# Tuning a minibinder against a MutT/nudix protein

The target is a MutT/nudix protein from the Pseudomonas syringae group.

Target sequence: MKQRATVICKRDGQVLYVRKPKSRWALPGGKIEAGETPFQAAVRELCEETGLENLDLLYLAVYEKGEVTHYVFTTQVPASSEPSPQTNGLRPTISGP

Starting binder sequence: MIEYLWIPYSEVYRAAKGLPINVKADEYEIVDVGDFEEDDRPLMAFIFRNSRLAEILLDLEDQ

Predicted complex (target, then binder):
């Protein structure tokens, strides 16, 4: 049975979605690895995809469909916090304002 | 590079009611994935529709 953790990030009456290039929009999240709790996976995946850390995640629901179990968490994101990908230093800045 | 999009709750509630939203509709579908409490129910349906797995589940449930 596959297990996944997903996080509903709320800020100012809005919900955060993420997308890798050429992919569909999705909530932050991913596969729960061996030896992780759903909470630990939610924290790890949120940080990996968005850089958001030190947030209070609340367990909201579990949903089973087919052979996949989905663990869903919610969190409040401070108004000043912005998600950021891991930067590898290759991003061009020449054409910025 | 990962892209980010903030979707207002008002847009989620409109999508759950089948009304037009300011998000590209061809990447989203509304799904009722179960009974959840109050203000989170439309968010849950919108969430599952917008994930790859929710799209697969939608196809299976609509058959």
């Amino acid at each position: 049975m596959k297990q996944r953790a997903t996080v509903i990030c709320k800020r100012d009456g809005q919900v955060l979605y993420v997308r890798k290039p050429k992919s569909r929009w999705a909530l932050p999240g991913g596969k729960i690895e061996a030896g992780e709790t759903p909470f630990q996976a939610a924290v790890r995946e949120l940080c990996e995809e968005t850089g958001l850390e030190n947030l209070d995640l609340l367990y909201l629901a579990v949903y089973e469909k087919g052979e996949v179990t989905h663990y869903v968490f919610t969190t409040q994101v401070p108004a000043s916090s912005e998600p950021s990908p891991q930067t590898n230093g290759l991003r061009p800045t020449i054409s910025g304002p | 590079m990962i892209e980010y999009l903030w979707i207002p709750y008002s847009e989620v509630y409109r999508a759950a009611k089948g009304l037009p939203i300011n998000v590209k509709a061809d990447e989203y579908e509304i799904v009722d994935v179960g009974d959840f409490e109050e203000d989170d129910r439309p968010l849950m349906a919108f969430i599952f529709r917008n994930s790859r797995l929710a799209e697969i589940l939608l196809d299976l449930e609509d058959q």

All structures and effects on binding described here come from computation, not from measurement.

## The first strand and distant helices

How would the swaps I2Q, I7E, V33L and L57Y change the binder's engagement with the target?

Prediction: They weaken it, so the starting design remains the parent, the sequence on which the next mutant is built. In that parent, I2 touches target E49, I7 pairs with the backbone of target V15 and rests against Y17, and binder V33 and L57 graze target Y63. The mutant has no reliable placement. A charge replacing nonpolar I7 could be costly, but no swap is tested separately.

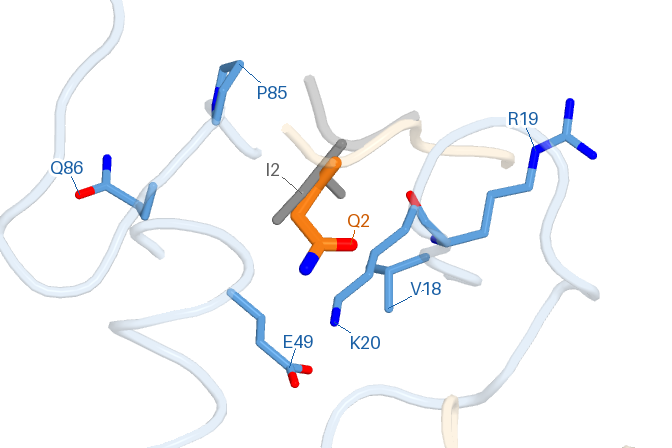
Binder I2Q near target V18, E49 and P85, with the old side chain gray, the new one orange and target residues blue. In every panel, a dashed line is a polar contact in that particular model; the text goes by what most predictions agree on, which may be fewer bonds.

What do Y4V, N50Y, L53Y and E55K do to affinity for the target?

Prediction: They lower it, and the parent stays. Binder Y4 nestles among target L16, V18, T50 and P83 to P85, and L53 meets target H70; binder N50 and E55 have no lasting contact. Again the mutant cannot be placed with confidence. Valine may be too small for the space the ring fills, though the other swaps could contribute.

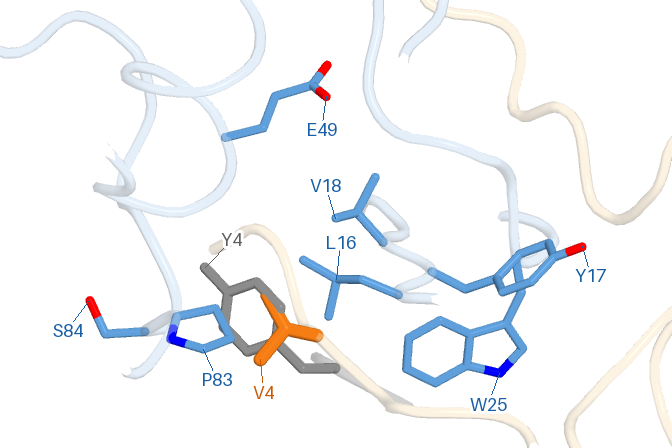
Binder Y4V beside target L16, V18, E49 and P83.

## The second helix and target K65

Does P42D improve binding, or is it a liability?

Prediction: It improves binding greatly, and this mutant becomes the parent. P42, in the binder's second helix, has no steady partner, whereas aspartate forms a salt bridge with target K65. The binder also shifts: W6 reaches target K10, V12 meets target V15, and E29 pairs with target R19. The new charge pair probably helps settle this arrangement, and removing proline may also suit the helix.

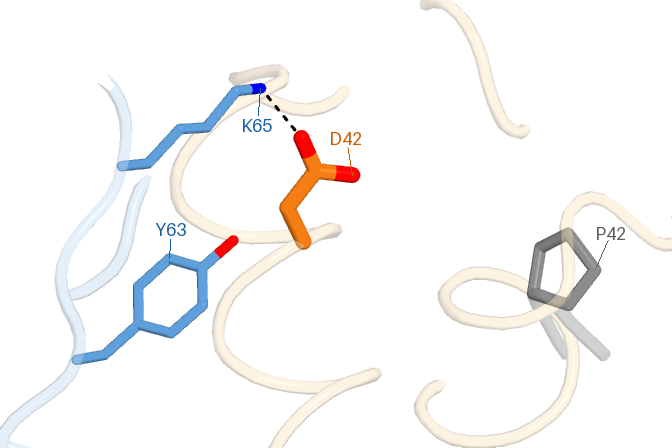
Binder P42D near target Y63 and K65, with the old binder overlaid on the new pose.

True or false: would D42V boost the binder's affinity for the target?

Prediction: False; modelled affinity falls sharply, so D42 stays. Valine cannot pair with target K65 and finds no other regular partner. The binder moves, separating its W6 from target K10, E29 from target R19 and V31 from target W25. This suggests that the earlier gain depends on the negative charge, beyond simply removing proline.

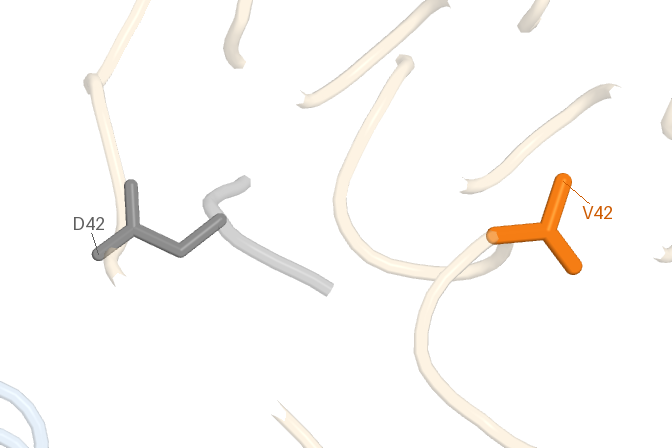
Binder D42V, with the old binder overlaid on the new pose and no target residue near enough to draw.

## The N-terminal strand and the loops

How would M1F, L5M, Y9S and D35Q alter engagement with the target?

Prediction: They weaken it severely and are dropped. Binder F1 reaches target T87, where M1 only brushes R19, P21 and P85. Binder positions 5 and 35 keep their backbone bonds to target Y17 and W25, respectively. S9 still bonds to target G13 but lacks the tyrosine ring that covers K10 and G13 to V15. Binder Y4 also leaves target V18, E49 and T50 and bonds to E82. Poorer packing at positions 4 and 9 is a plausible cause, though no swap is isolated.

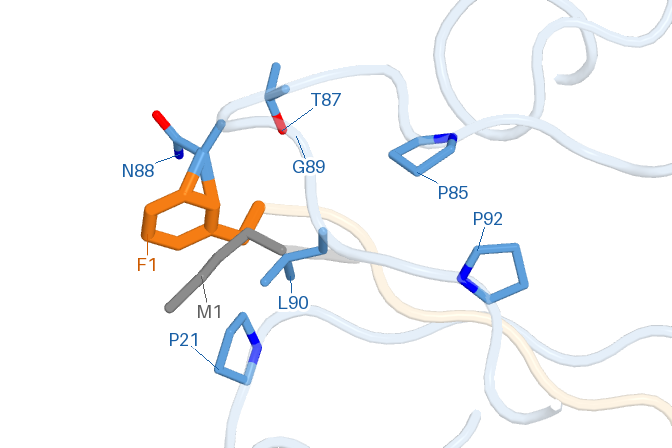
Binder M1F near target P21, P85 and T87.

What does E3F do to affinity for the target?

Prediction: It leaves affinity about the same, and the parent keeps E3. This strand residue forms a salt bridge with target R19 and leans on W25. Phenylalanine gives up the bridge, keeps the backbone bond to R19 and lies against target R19, P21 and W25. That packing, along with a new pairing of binder E38 with target K65, may offset the loss.

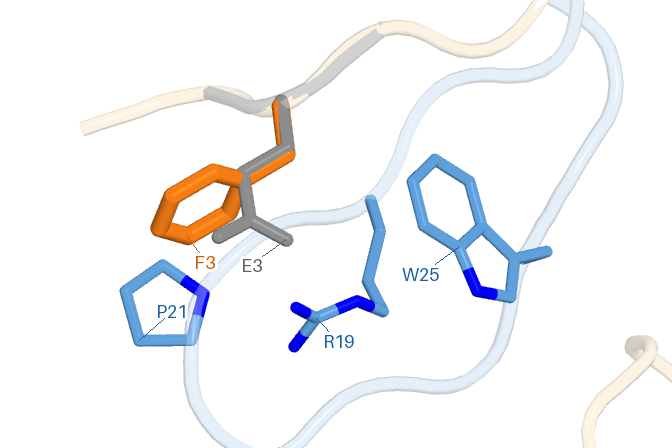
Binder E3F with target R19, P21 and W25.

Do I2T, Y4F, F36V and D62P together improve binding, or are they a liability?

Prediction: They improve binding, and all four pass into the new parent. Binder position 2 moves from target E49 to V18. F4 loses tyrosine's hydrogen bonds to the backbone of target E49 and S84 but fills the same largely nonpolar pocket. V36 still touches target Y17, and position 62 remains without a steady contact. Binder D59 gains a salt bridge to target K10 and a hydrogen bond to Q76. Proline might steady that end of the binder, but the credit belongs to the set.

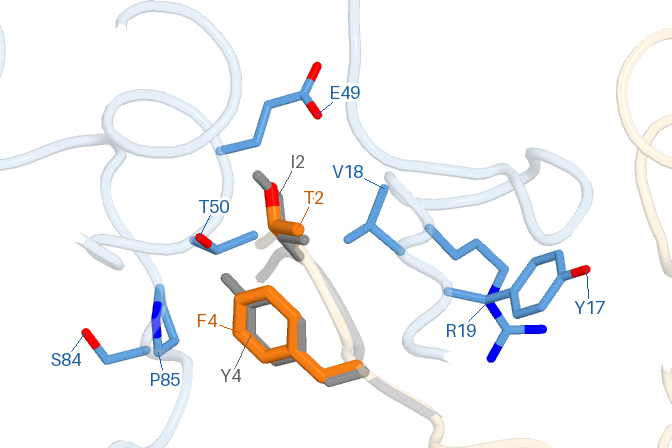
Binder Y4F and I2T among target V18, E49, T50, S84 and P85.

## The helices against the target's sheet

True or false: would E37F, L43T, F46L and L57I raise affinity?

Prediction: False; expected affinity drops steeply, and the parent stands. The binder shifts, and F37 loses the hold of E37 on target A26 and the W25 backbone. Smaller, polar T43 leaves the patch that leucine covers at target T6, Y63, H70 and V72. L46 trades target Y63 for a faint touch on Y17, while I57 keeps target I8 but loses K10 and L60. With losses at every swapped position, the damage may well be shared.

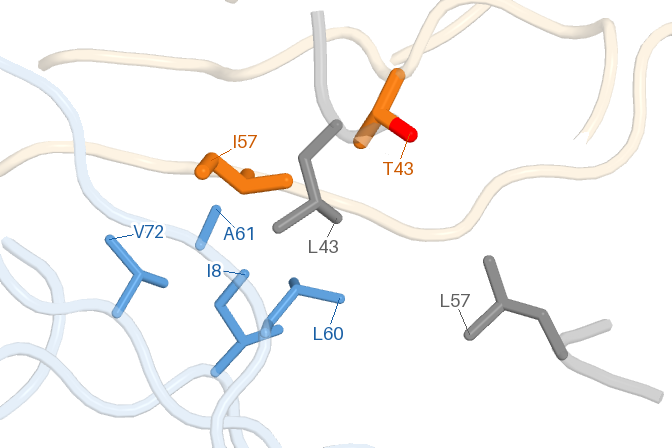
Binder L57I and L43T near target I8, L60, A61 and V72, with the old binder overlaid on the new pose.

How would L43I change the binder's engagement?

Prediction: It leaves engagement essentially unchanged, so L43 stays. Isoleucine reaches target T6, Y63, H70 and V72 just as leucine does. Elsewhere, binder E38 gains a bridge to target K65 while W6 slips off target K10. The patch appears to accept different branching when size and nonpolar character are preserved.

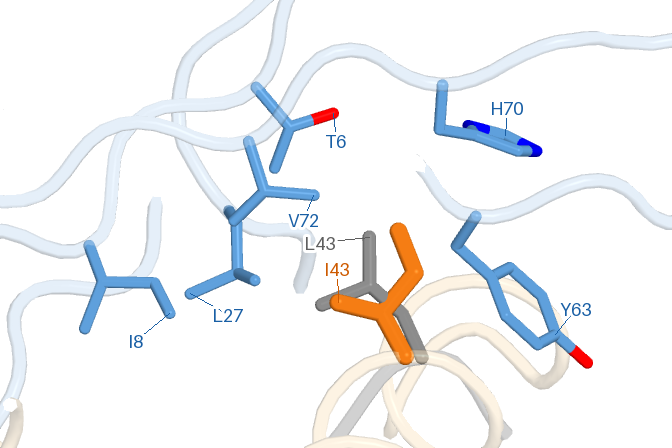
Binder L43I against target T6, Y63, H70 and V72.

## Side chains along the paired strand

What do T2R, F4Y, W6F and V36F do to affinity?

Prediction: They lower it, and none is kept. Binder R2 trades target V18 for R19 and a salt bridge with E49, but sits near the like charge of K20. Y4 bonds to target E82 and withdraws from V18, T50, S84 and P85. F6 loses target K10, V15 and V77 while gaining P83, and F36 stays on target Y17. Charge repulsion and a poorly seated ring at position 4 are both possible causes.

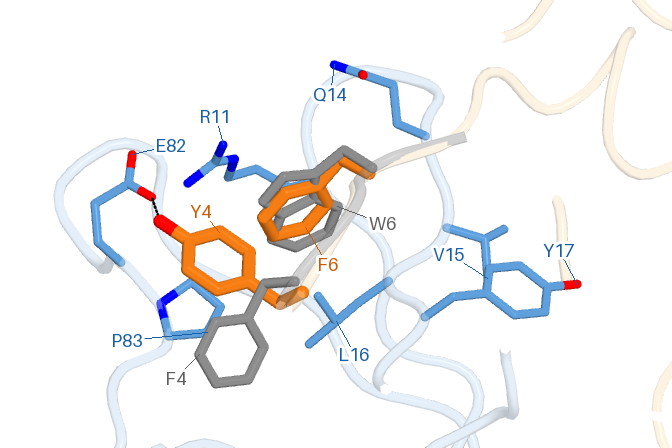
Binder F4Y and W6F near target R11, Q14, L16, E82 and P83.

Does E3R help binding, or is it a liability?

Prediction: Neither; it is about neutral, and E3 remains. Arginine replaces the salt bridge to target R19 with a like-charge pairing, yet keeps the backbone bond to R19 and the contact with W25. Binder E29 gains a hydrogen bond to target W25. Since glutamate, phenylalanine and arginine fare alike, position 3 seems to contribute mainly through its backbone.

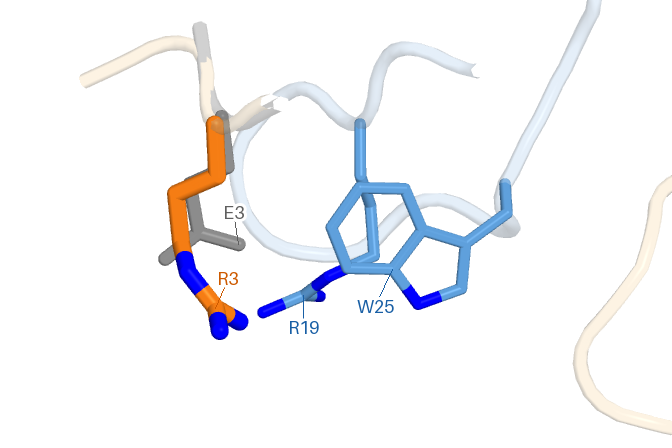
Binder E3R beside target R19 and W25.

True or false: would W6F alone boost affinity?

Prediction: False; computed affinity stays roughly level, and the parent keeps W6. The smaller ring holds on to target R11, Q14 and L16, gives up K10, V15 and V77, and picks up P83. Either aromatic seems adequate, which points to T2R, F4Y, V36F or the combination as the trouble in the earlier mutant containing W6F.

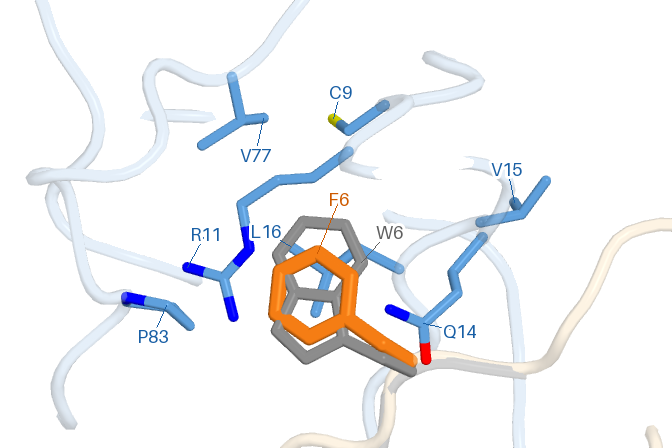
Binder W6F among target R11, Q14, L16, V77 and P83.

## Charge pairs and flanking loops

How would T2I, G34D, V36F and D42G affect engagement with the target?

Prediction: They weaken it greatly, so the parent is retained. Binder I2 adds target E49 to its V18 contact, F36 adds target W25 to Y17, and D34 preserves a backbone bond to target R24. G42, however, loses the bridge to target K65 and only skims Y63, while binder D59 lets go of target K10 and Q76. Glycine removes the charge and tends to loosen helices. Given the D42V result, it is the likeliest cause, though it is not tested alone.

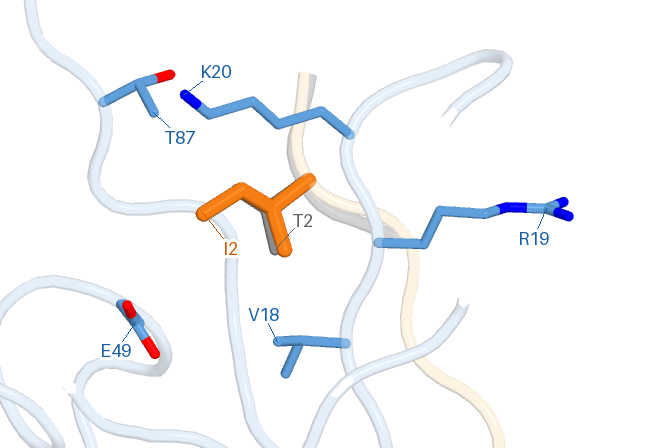
Binder T2I near target V18, K20 and E49.

What does A25D do to affinity for the target?

Prediction: It lowers affinity, and A25 stays. This alanine, in the binder's second strand, lies just within reach of target W25. Aspartate forms a salt bridge with target R19, but binder E29 loses its own bridge to that arginine, and L57 parts from target L60. The acids may be competing for one partner, so the new bridge merely replaces an existing one.

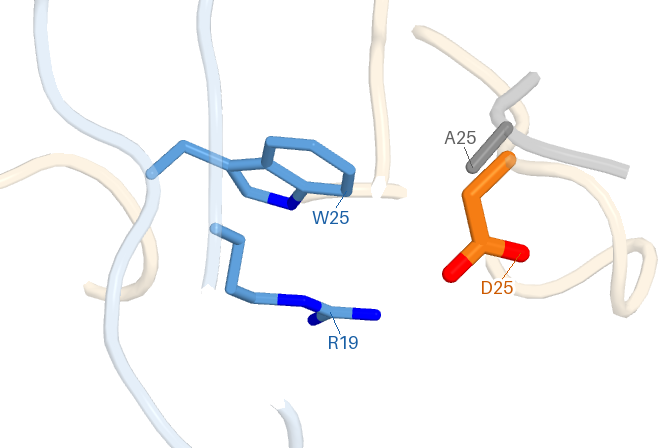
Binder A25D with target R19 and W25.

Is M1L an improvement to binding or a liability?

Prediction: It is a liability and is not carried forward. The parent's M1 rests on target T87, whereas leucine makes only glancing contact with target R19, K20, P21 and Q86. Binder L57 also loses target L60. Flexible, unbranched methionine may fit this target loop better, though that does not explain the distant change.

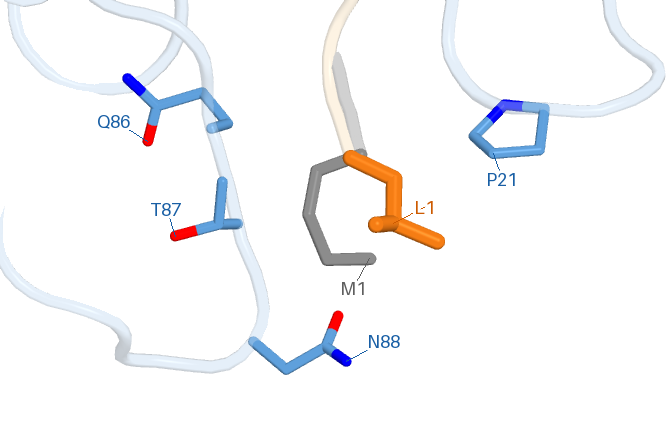
Binder M1L near target P21, Q86 and T87.

True or false: would D42E increase the binder's affinity?

Prediction: False; modelled affinity holds about level, and D42 remains. The longer glutamate keeps the salt bridge to target K65 and also lies along that lysine, while binder D39 loses its bridge to it. Both acids serve at position 42, whereas designs with proline, valine or glycine fare much worse, so charge appears to matter more than length.

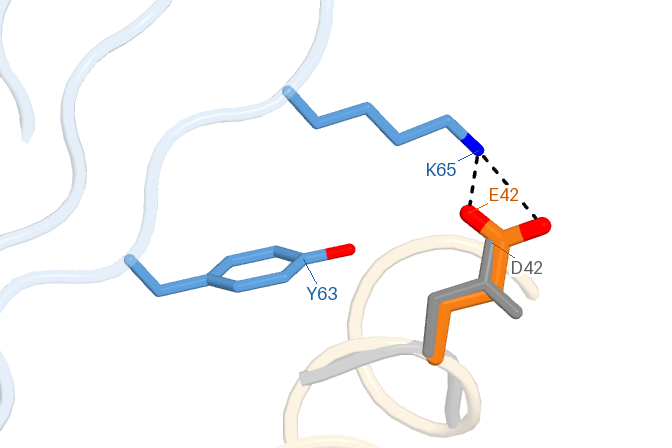
Binder D42E beside target Y63 and K65.

## The target strand from L60 to Y63

How would L53Y on its own change engagement?

Prediction: It leaves engagement much as it is, and the parent keeps L53. From the binder's third helix, either side chain sits against target L60 and A61, although in the mutant binder D59 loses its hydrogen bond to target Q76. There seems to be room for a ring. This hints that other swaps hurt the early mutant containing L53Y, but its parent sits differently on the target.

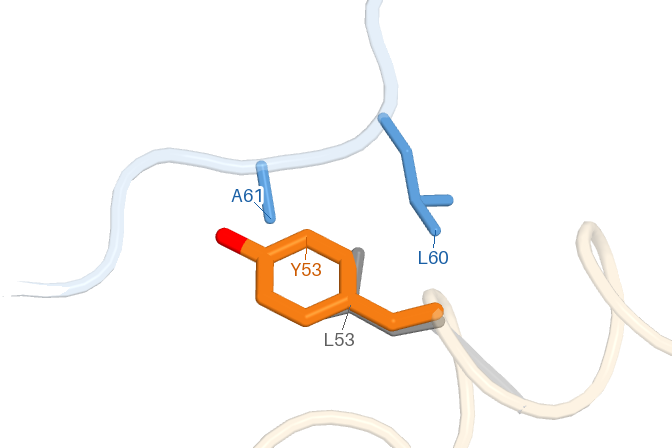
Binder L53Y against target L60 and A61.

What does F46S do to affinity for the target?

Prediction: It leaves affinity nearly unchanged, so F46 stays. Serine, in the binder's second helix, still touches target Y63, though binder L53 loses target A61 and L57 loses target L60. The large ring appears dispensable, and the contacts do not explain why these losses cost so little.

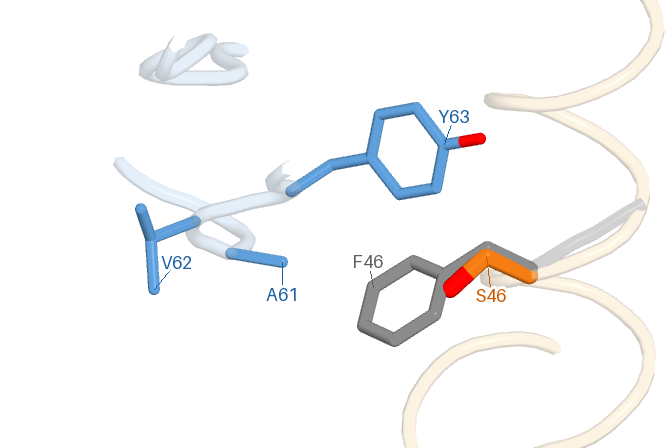
Binder F46S near target A61, V62 and Y63.

## The whole interface

The best design overall carries P42D together with I2T, Y4F, F36V and D62P. It is predicted to bind far better than the starting design, and its interface is modelled with confidence.

Final binder sequence: MTEFLWIPYSEVYRAAKGLPINVKADEYEIVDVGDVEEDDRDLMAFIFRNSRLAEILLDLEPQ

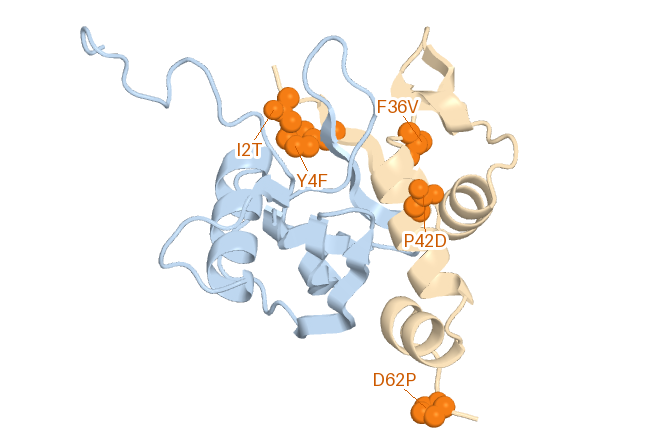
The whole final complex, with the target pale blue, the binder pale orange and side chains that differ from the start as orange spheres.

The predictions favor a binder strand whose positions 3, 5 and 7 pair with the backbone of target R19, Y17 and V15. Aromatic side chains accompany it: phenylalanine at 4 in the pocket by target L16 and V18, tryptophan or phenylalanine at 6, and tyrosine at 9 over target G13 to V15. Methionine is preferred to leucine at position 1.

The clearest preference is for an acid at binder position 42, facing target K65. The favored designs also place leucine or isoleucine at 43 against target Y63 and V72, leucine at 57 against target I8 and L60, and acids at 29 and 59 opposite target R19 and K10. Binder positions 3, 46 and 53 tolerate quite different side chains.

The predictions argue against removing the charge at 42 or adding an acid at 25 that may compete for target R19. Less certainly, because the evidence comes from combined swaps, they also discourage small side chains at 4 and 9, a charge at 7 and a polar residue at 43.